The site considered here poses a problem of mixed chemistry. A largely helical surface presents aromatic and aliphatic side chains beside charged ones, so a binder must cover the greasy groups without leaving the charges buried and unpaired. The target is a dATP/dGTP diphosphohydrolase N-terminal domain-containing protein from Candidatus Campbellbacteria, possibly a single domain of it, and the binder is a 75-residue minibinder. All complexes are modelled, and the binding outcomes drawn from them are computed rather than measured.

Target sequence: MERYQYARAVEKMMEAIPKEIGERKFHSEKHAYACSAEEKYAHCKYLLNNVLSLFDIGKKEKASRHLAFAQALLWTQSKFSIKELMEANMPDEAEFSEYK

Starting binder: VSDVDFEELKKNEYAKENIIEMLIFSIFLMVLEKSKDSEKAKKAVVKNGKKLFKEHGLMSDERYDEVVRDMKSLF

Here is the predicted structure of the unmutated complex.
């Protein structure tokens, strides 16, 4: 995926998270307990906020996996369908057509 | 996860890899939520998830192990 695709996907995922919830990394003691919707949203924001910075320092696989884990948190809470997640990550239709 | 249409997923070469990784992490999250036990959730990903994804031709064992090892850096 290109940088613009990561940026667009991050923006789409952020729109599904309540604005009043701030980013918060799972506390290590809590990930055995950390299954509340609010805790998942907070961690989701933490991951999403790191995607582009990881990409920009050349860590593309880590950037991709941060996005994938955030998407898993949202998918398991029924915020997006598989199709919607695929569409969020896909290139623009015009760019996609050029590469076929 | 087992109710996902893996054959439809495999038709989309571009989106396949990213969604496969998302589904691996979803197994971890679902087991973690039910069991409240991170070690049980890790075992489910390593044992049951790996078998499922291999049987459907979604990911090699070597790539799967790499993704699972990297998962712990996401906490």
């Amino acid at each position: 995926m290109e940088r613009y695709q990561y940026a667009r996907a991050v923006e789409k995922m952020m729109e599904a998270i309540p604005k009043e919830i701030g980013e918060r990394k799972f506390h290590s003691e809590k990930h055995a307990y950390a299954c509340s919707a609010e805790e998942k949203y907070a961690h989701c924001k933490y991951l999403l906020n790191n995607v582009l910075s990881l990409f920009d320092i050349g860590k593309k696989e880590k950037a991709s996996r941060h996005l994938a884990f955030a998407q898993a948190l949202l998918w398991t809470q029924s915020k997006f369908s598989i199709k919607e997640l695929m569409e969020a990550n896909m290139p623009d239709e015009a760019e996609f057509s050029e590469y076929k | 996860v087992s109710d996902v249409d893996f054959e439809e997923l495999k038709k989309n070469e571009y989106a396949k890899e990213n969604i496969i990784e998302m589904l691996i992490f979803s197994i971890f999250l679902m087991v973690l939520e039910k069991s409240k036990d991170s070690e049980k959730a890790k075992k489910a990903v390593v044992k049951n998830g790996k078998k499922l994804f291999k049987e459907h031709g979604l990911m090699s064992d070597e790539r799967y192990d790499e993704v699972v090892r990297d998962m712990k850096s996401l906490f």

Each step makes substitutions in the parent sequence, the best binder so far, and is judged against it.

## Step 1: F25I+F75A

With F25I+F75A, predicted binding deteriorates sharply relative to the parent sequence. Binder Phe25, in helix 2, rests on target Arg65, Ala68 and Phe69, while the binder's terminal Phe75 meets target Phe26 and Phe69. The variant yields no reliable complex, so its contacts are unknown, but stripping the aromatic rings from around target Phe69 is a plausible cause.

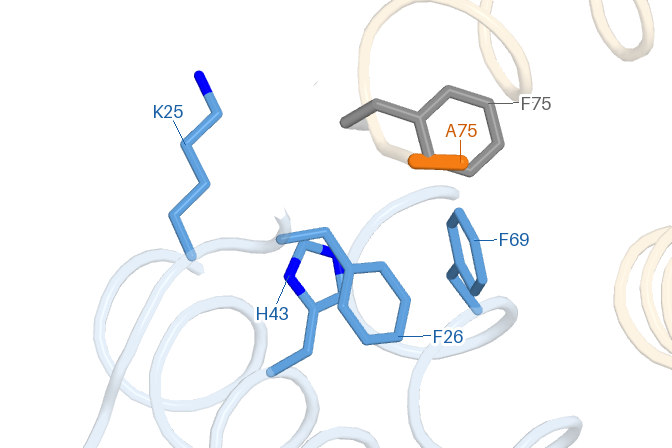
F75A near target Lys25, Phe26, His43 and Phe69, with the old side chain gray, the new one orange and the target's residues blue. Each close-up shows one of several predicted models, with close polar atoms joined by dashes; only those that persist from model to model count as bonds in the text.

## Step 2: S26A+M30E+K36G

For this binder, S26A+M30E+K36G is predicted to help binding, and the variant becomes the parent sequence. In helix 2, binder Ala26 keeps serine's contact with target Trp75, while Glu30 only grazes target Trp75 and Thr76, where methionine lay against Thr76. Loop position 36 stays peripheral. Alanine favors helices and may suit an indole face better than a hydroxyl does, though its contribution is not isolated.

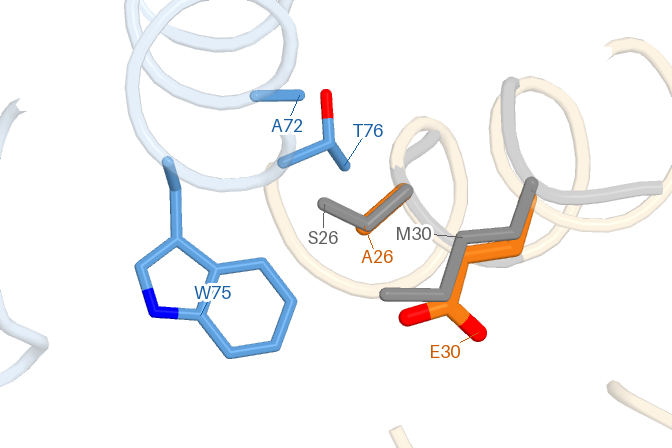
S26A and M30E beside target Ala72, Trp75 and Thr76.

## Step 3: N18Q+F25E

According to the prediction, the N18Q+F25E variant binds far worse than the parent sequence. In helix 2, binder Asn18 hydrogen-bonds to target Ser64 and Gln71; the longer glutamine gives these up and touches target Met1. Binder Glu25 retains target Ala68 and Phe69, hydrogen-bonding to the latter's backbone, but leaves Arg65. A carboxylate on this nonpolar patch probably carries a desolvation cost.

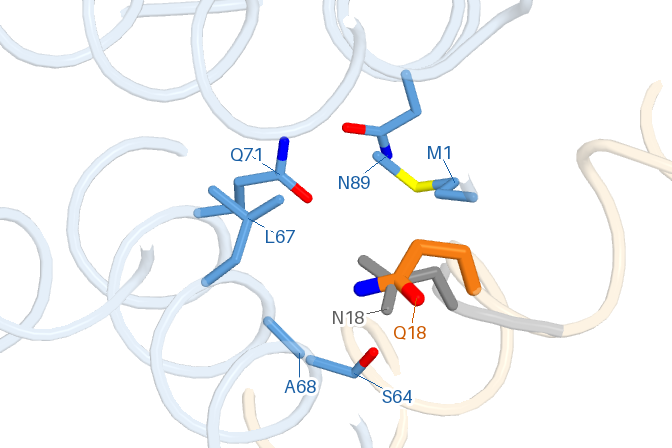
N18Q among target Met1, Ser64, Leu67, Ala68, Gln71 and Asn89.

## Step 4: V4F+D70E

With V4F+D70E, modelled binding deteriorates. Binder position 4, in the opening loop, moves from target Trp75 to Ile82, and binder Met22 and Leu23 also lose Trp75, suggesting that the ring disturbs the local packing. In helix 4, binder Glu70 still touches target Arg65 but lacks aspartate's salt bridge.

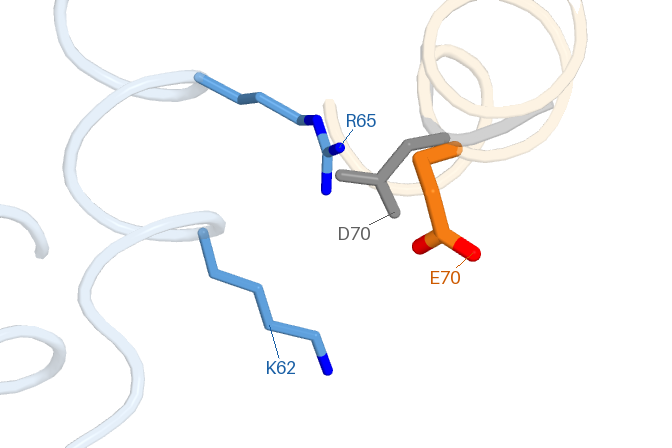
D70E with target Lys62 and Arg65.

## Step 5: L9I+F75Y

For this binder, L9I+F75Y is expected to help binding, and both substitutions join the parent sequence. Binder Ile9, in helix 1, keeps target Met86 and adds Ile82, perhaps because its branching fits this aliphatic patch better. Binder Tyr75 preserves the aromatic contacts with target Phe26 and Phe69. Either change could account for the gain.

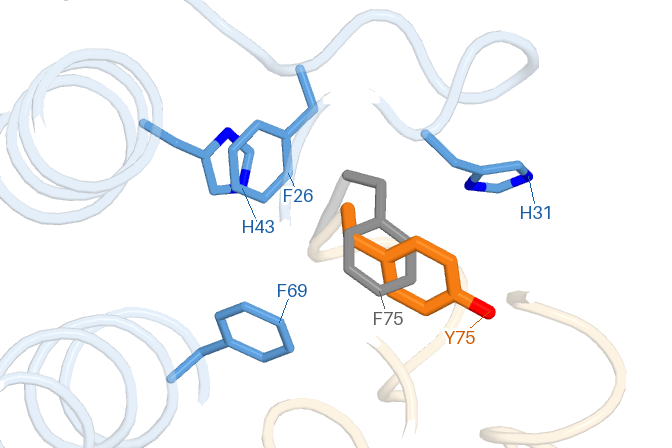
F75Y amid target Phe26, His31, His43 and Phe69.

## Step 6: E21S+L74V

The E21S+L74V variant is predicted to bind far worse than the parent sequence. Serine at binder position 21, in helix 2, forfeits the salt bridge to target Arg65. Binder Val74, in helix 4, keeps leucine's partners, target His43, Arg65, His66 and Phe69, and adds others, yet binder Met71 loses target Phe69 and binder Tyr75 loses target Phe26. Both the missing charge pair and the rearranged packing may matter.

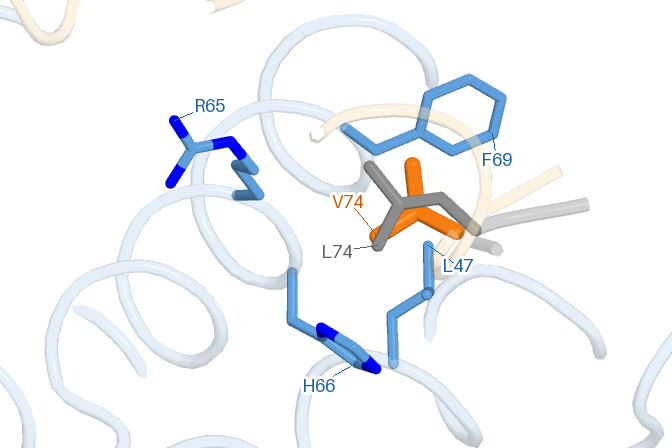
L74V against target Leu47, Arg65, His66 and Phe69.

## Step 7: E13D+A15L+V67Y

With E13D+A15L+V67Y, computed binding falls steeply. Neither binder Asp13, in a loop, nor Tyr67, in helix 4, holds a lasting contact. Binder Leu15, in helix 2, extends from target Met86 to Asn89 and Met90, while binder Val4 leaves target Trp75 and binder Asn18 loses its bond to target Gln71. The new contacts may come at the price of displacing established ones.

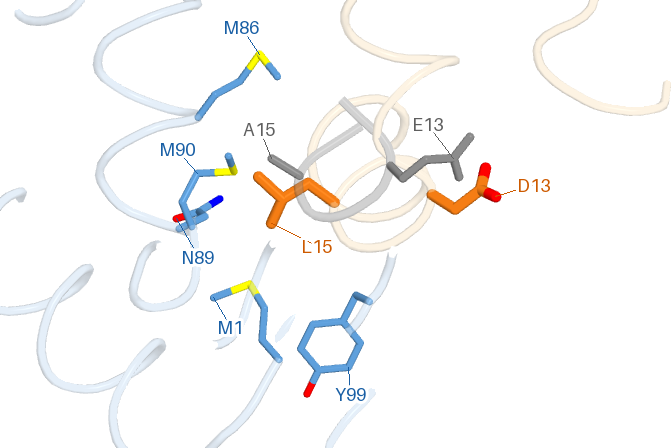
A15L and E13D with target Met1, Met86, Asn89, Met90 and Tyr99.

## Step 8: L23A+Y75A

For this binder, L23A+Y75A is predicted to hinder binding. Binder Ala23, in helix 2, no longer reaches target Trp75. Binder Ala75 keeps target Phe69 and gains backbone hydrogen bonds to target Ser28 and Tyr33, but loses Phe26. These bonds apparently cannot repay the lost nonpolar surface.

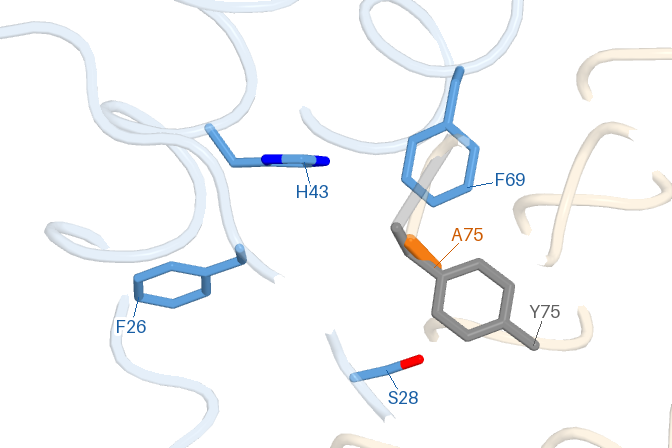
Y75A near target Phe26, Ser28, His43 and Phe69.

## Step 9: S35T+E62K

According to the prediction, the S35T+E62K variant binds about as well as the parent sequence, which is retained. Binder positions 35, in helix 2, and 62, in helix 4, make no persistent target contact before or after, which probably explains why even a charge reversal is tolerated.

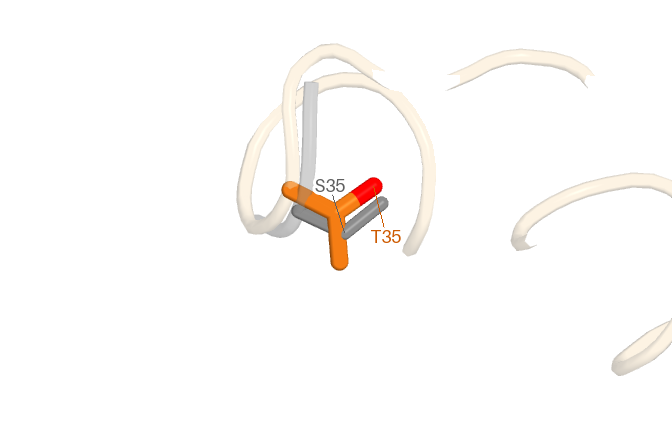
S35T, with no target residue close enough to be drawn.

## Step 10: F25M+A26G

With F25M+A26G, predicted binding deteriorates. Binder Met25 reaches the same target residues as phenylalanine, but without a flat, rigid ring. Binder Gly26 only skims target Ala72 and Trp75, and glycine tends to loosen helices. The binder's Met71 and Tyr75 also lose target Phe69 and Phe26, respectively.

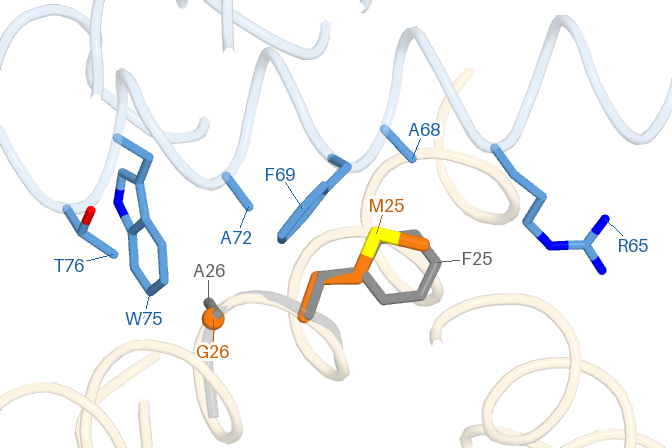
F25M and A26G facing target Arg65, Ala68, Phe69, Ala72, Trp75 and Thr76.

## Step 11: A15E+D70S

For this binder, A15E+D70S is modelled as roughly neutral for binding, and the parent sequence stands. Binder Glu15 exchanges target Met86 for Met1, Asn89 and Met90 and hydrogen-bonds to target Gln5. Binder Ser70 replaces the salt bridge to target Arg65 with a hydrogen bond. Position 15 can thus accept a larger residue, and the charge at 70 seems dispensable, unless the two effects cancel.

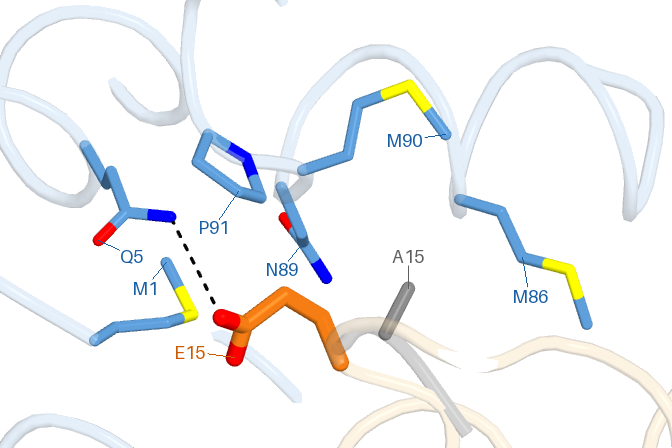
A15E among target Met1, Gln5, Met86, Asn89, Met90 and Pro91.

## Step 12: V67Q+L74V

The V67Q+L74V variant is expected to bind far worse than the parent sequence. Binder position 67 loses only a glancing contact with target Arg65. Binder Val74 now loses target His66 and the backbone hydrogen bond to His43, and binder Glu21 parts from target Arg65. This second large loss with Val74 suggests that a short, β-branched residue fits poorly here, although it never appears alone.

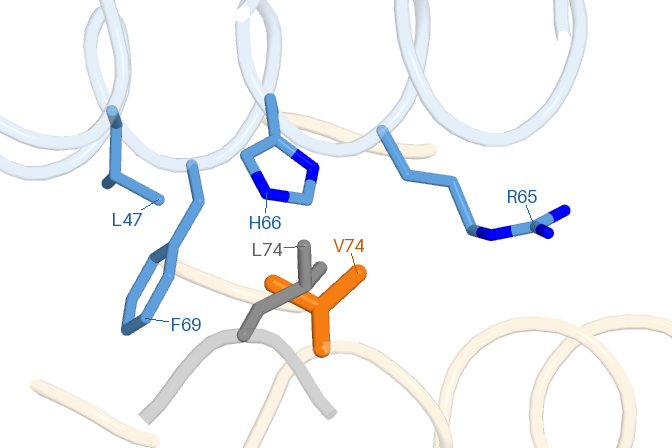
L74V with target Leu47, Arg65, His66 and Phe69.

## Step 13: E30V+E66S+L74M

With E30V+E66S+L74M, modelled binding declines. Binder Val30 remains marginal, Ser66 in helix 4 trades a like-charge approach to target Glu61 for a hydrogen bond to target Arg65, and Met74 keeps leucine's contacts while adding target Leu47. These local changes do not explain the decline. Farther away, binder Met22 and Leu23 lose target Trp75, and binder Ile19 loses target Ile82.

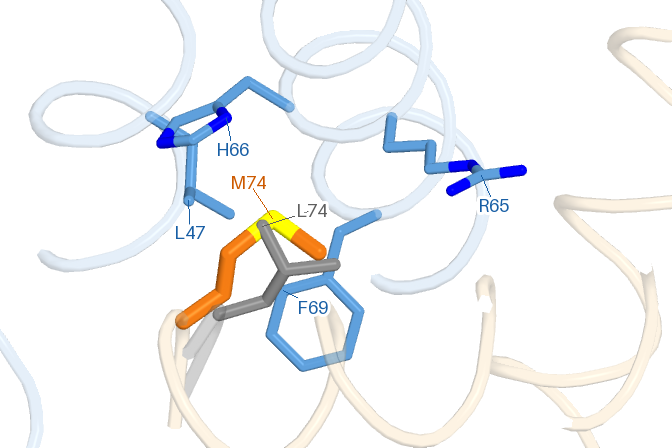
L74M beside target Leu47, Arg65, His66 and Phe69.

## Step 14: E13R+R63M+D70V

For this binder, E13R+R63M+D70V is predicted to hinder binding severely. Binder position 13 stays out of contact. In helix 4, binder Met63 abandons the salt bridge to target Glu61, and Val70 touches target Arg65 without pairing with it. Unlike serine, valine offers no substitute hydrogen bond, so this charged patch is probably left poorly satisfied.

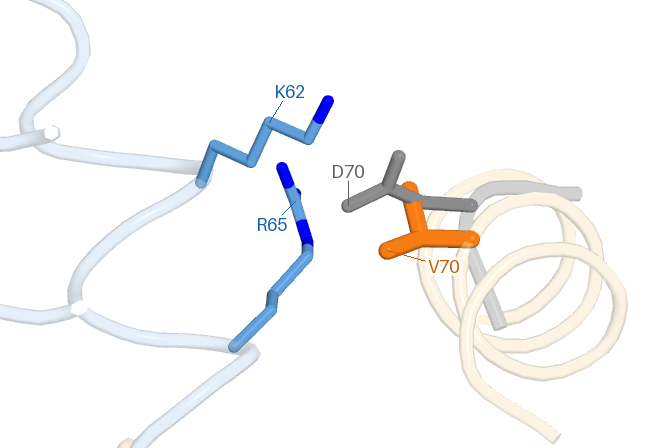
D70V next to target Lys62 and Arg65.

## Step 15: A15M+L29M

According to the prediction, the A15M+L29M variant binds worse than the parent sequence. Binder Met15 shifts from target Met86 to Met1, Asn89 and Met90, as the tolerated glutamate does, but lacks its hydrogen bond. Binder Met29, in helix 2, keeps target Phe69 and Leu73 while trading Ala72 for Lys40, perhaps filling the hollow less snugly. Binder Asn18 also loses its bond to target Gln71.

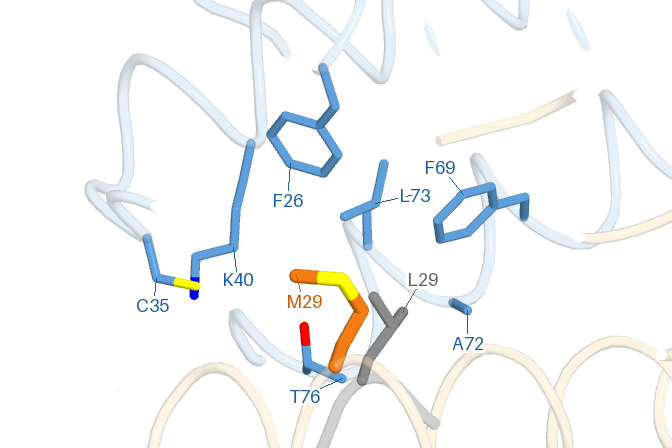
L29M among target Phe26, Cys35, Lys40, Phe69, Ala72, Leu73 and Thr76.

## Step 16: V4I+E13Y

With V4I+E13Y, computed binding deteriorates sharply. Binder Tyr13, like glutamate, makes no steady contact, but Ile4 loses target Trp75, as do binder Met22 and Leu23. The resemblance to V4F suggests that this corner has little room for anything larger than valine.

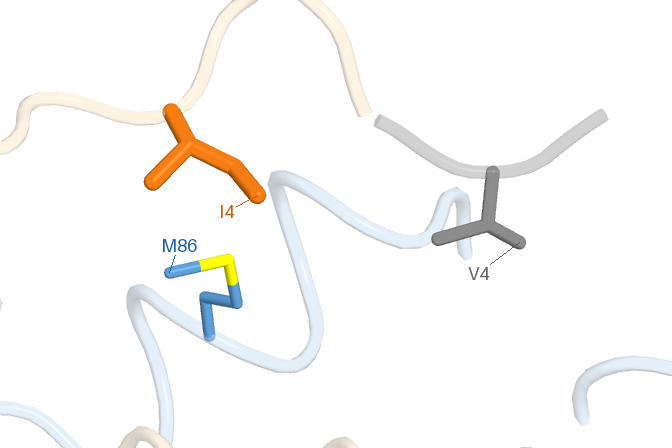
V4I with target Met86, the old binder laid onto the new pose.

## Step 17: I19F+R63Y

For this binder, I19F+R63Y is expected to hinder binding greatly. Binder Ile19, in helix 2, nestles against target Ile82, Leu85 and Met86; phenylalanine keeps only Met86 and turns toward Asn89 and Met90, while neighboring contacts rearrange. The ring may be too bulky. Binder Tyr63 also forfeits the salt bridge to target Glu61.

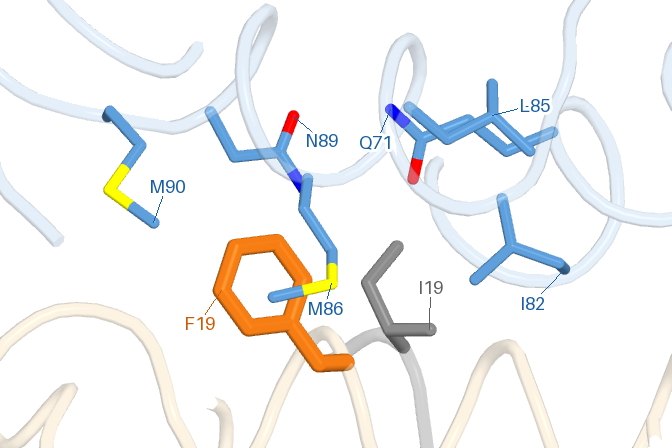
I19F amid target Gln71, Ile82, Leu85, Met86, Asn89 and Met90.

## Step 18: A26T+D70E+Y75Q

The A26T+D70E+Y75Q variant is predicted to bind worse than the parent sequence. Binder Thr26 adds target Ala72 but may crowd Trp75, which binder Met22 and Leu23 lose. Binder Glu70 keeps the bridge to target Arg65 this time, yet approaches the like-charged target Glu61. Binder Gln75, lacking a ring, retains target Phe69 but not Phe26.

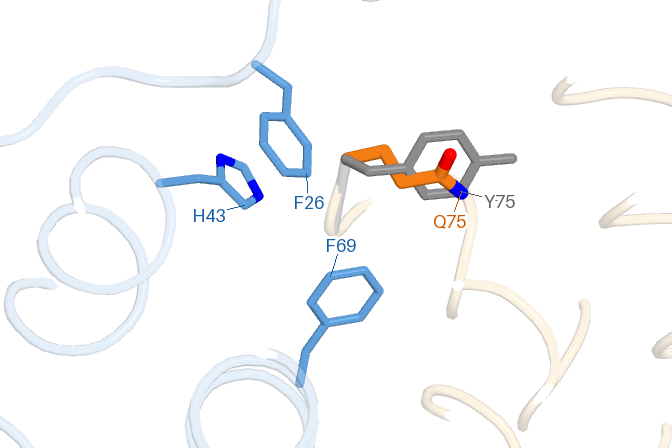
Y75Q near target Phe26, His43 and Phe69.

## Step 19: I9L+Y14H+A26P

With I9L+Y14H+A26P, predicted binding drops steeply. Binder Leu9 gives up target Ile82, and the smaller His14, in a loop, keeps target Pro91 but loses Phe96. Binder Pro26 touches target Ala72 and Trp75, but proline cannot donate a backbone hydrogen bond and probably distorts helix 2.

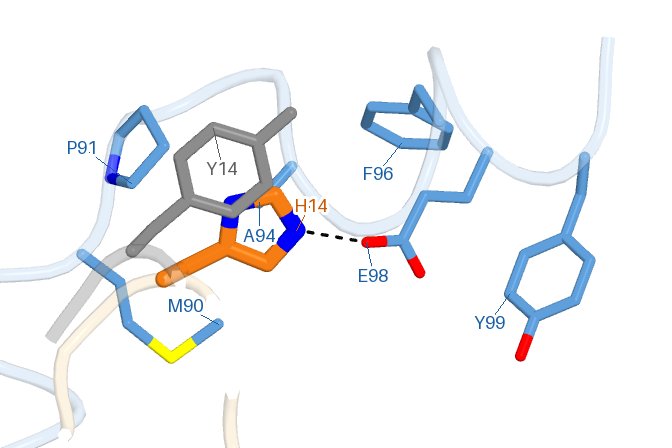
Y14H with target Met90, Pro91, Ala94, Phe96, Glu98 and Tyr99.

## What the target asks of a binder

The best design overall comes from step 5 and carries L9I+S26A+M30E+K36G+F75Y. Its interface is modelled with confidence, and it is predicted to bind better than the starting binder.

Final binder: VSDVDFEEIKKNEYAKENIIEMLIFAIFLEVLEKSGDSEKAKKAVVKNGKKLFKEHGLMSDERYDEVVRDMKSLY

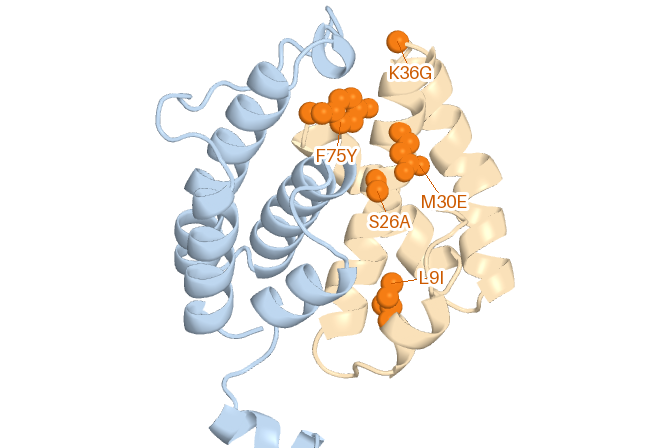
The whole final complex, with the target pale blue, the binder pale orange and the side chains that differ from the start as orange spheres.

Because substitutions always arrive in groups, preferences at single positions remain inferences. The predictions favor close nonpolar packing over three patches. Target Phe69 and its neighbors are best served by aromatic rings at binder positions 25 and 75 and leucines at 29 and 74. Target Trp75 is covered by binder Val4, Met22, Leu23 and a small, helix-forming Ala26. Target Ile82 and Met86 suit isoleucines at binder positions 9 and 19, with binder Tyr14 reaching target Pro91 and Phe96 nearby.

Around this core, the models favor binder Asn18 for target Ser64 and Gln71, binder Glu21 and an aspartate or serine at 70 for target Arg65, and binder Arg63 for target Glu61. Binder positions 35 and 62 appear tolerant. The predictions disfavor extra bulk at 4 or 19, loss of the rings at 25 or 75, glycine, threonine or proline at 26, valine at 74, and new contacts won by loosening the packing on target Trp75.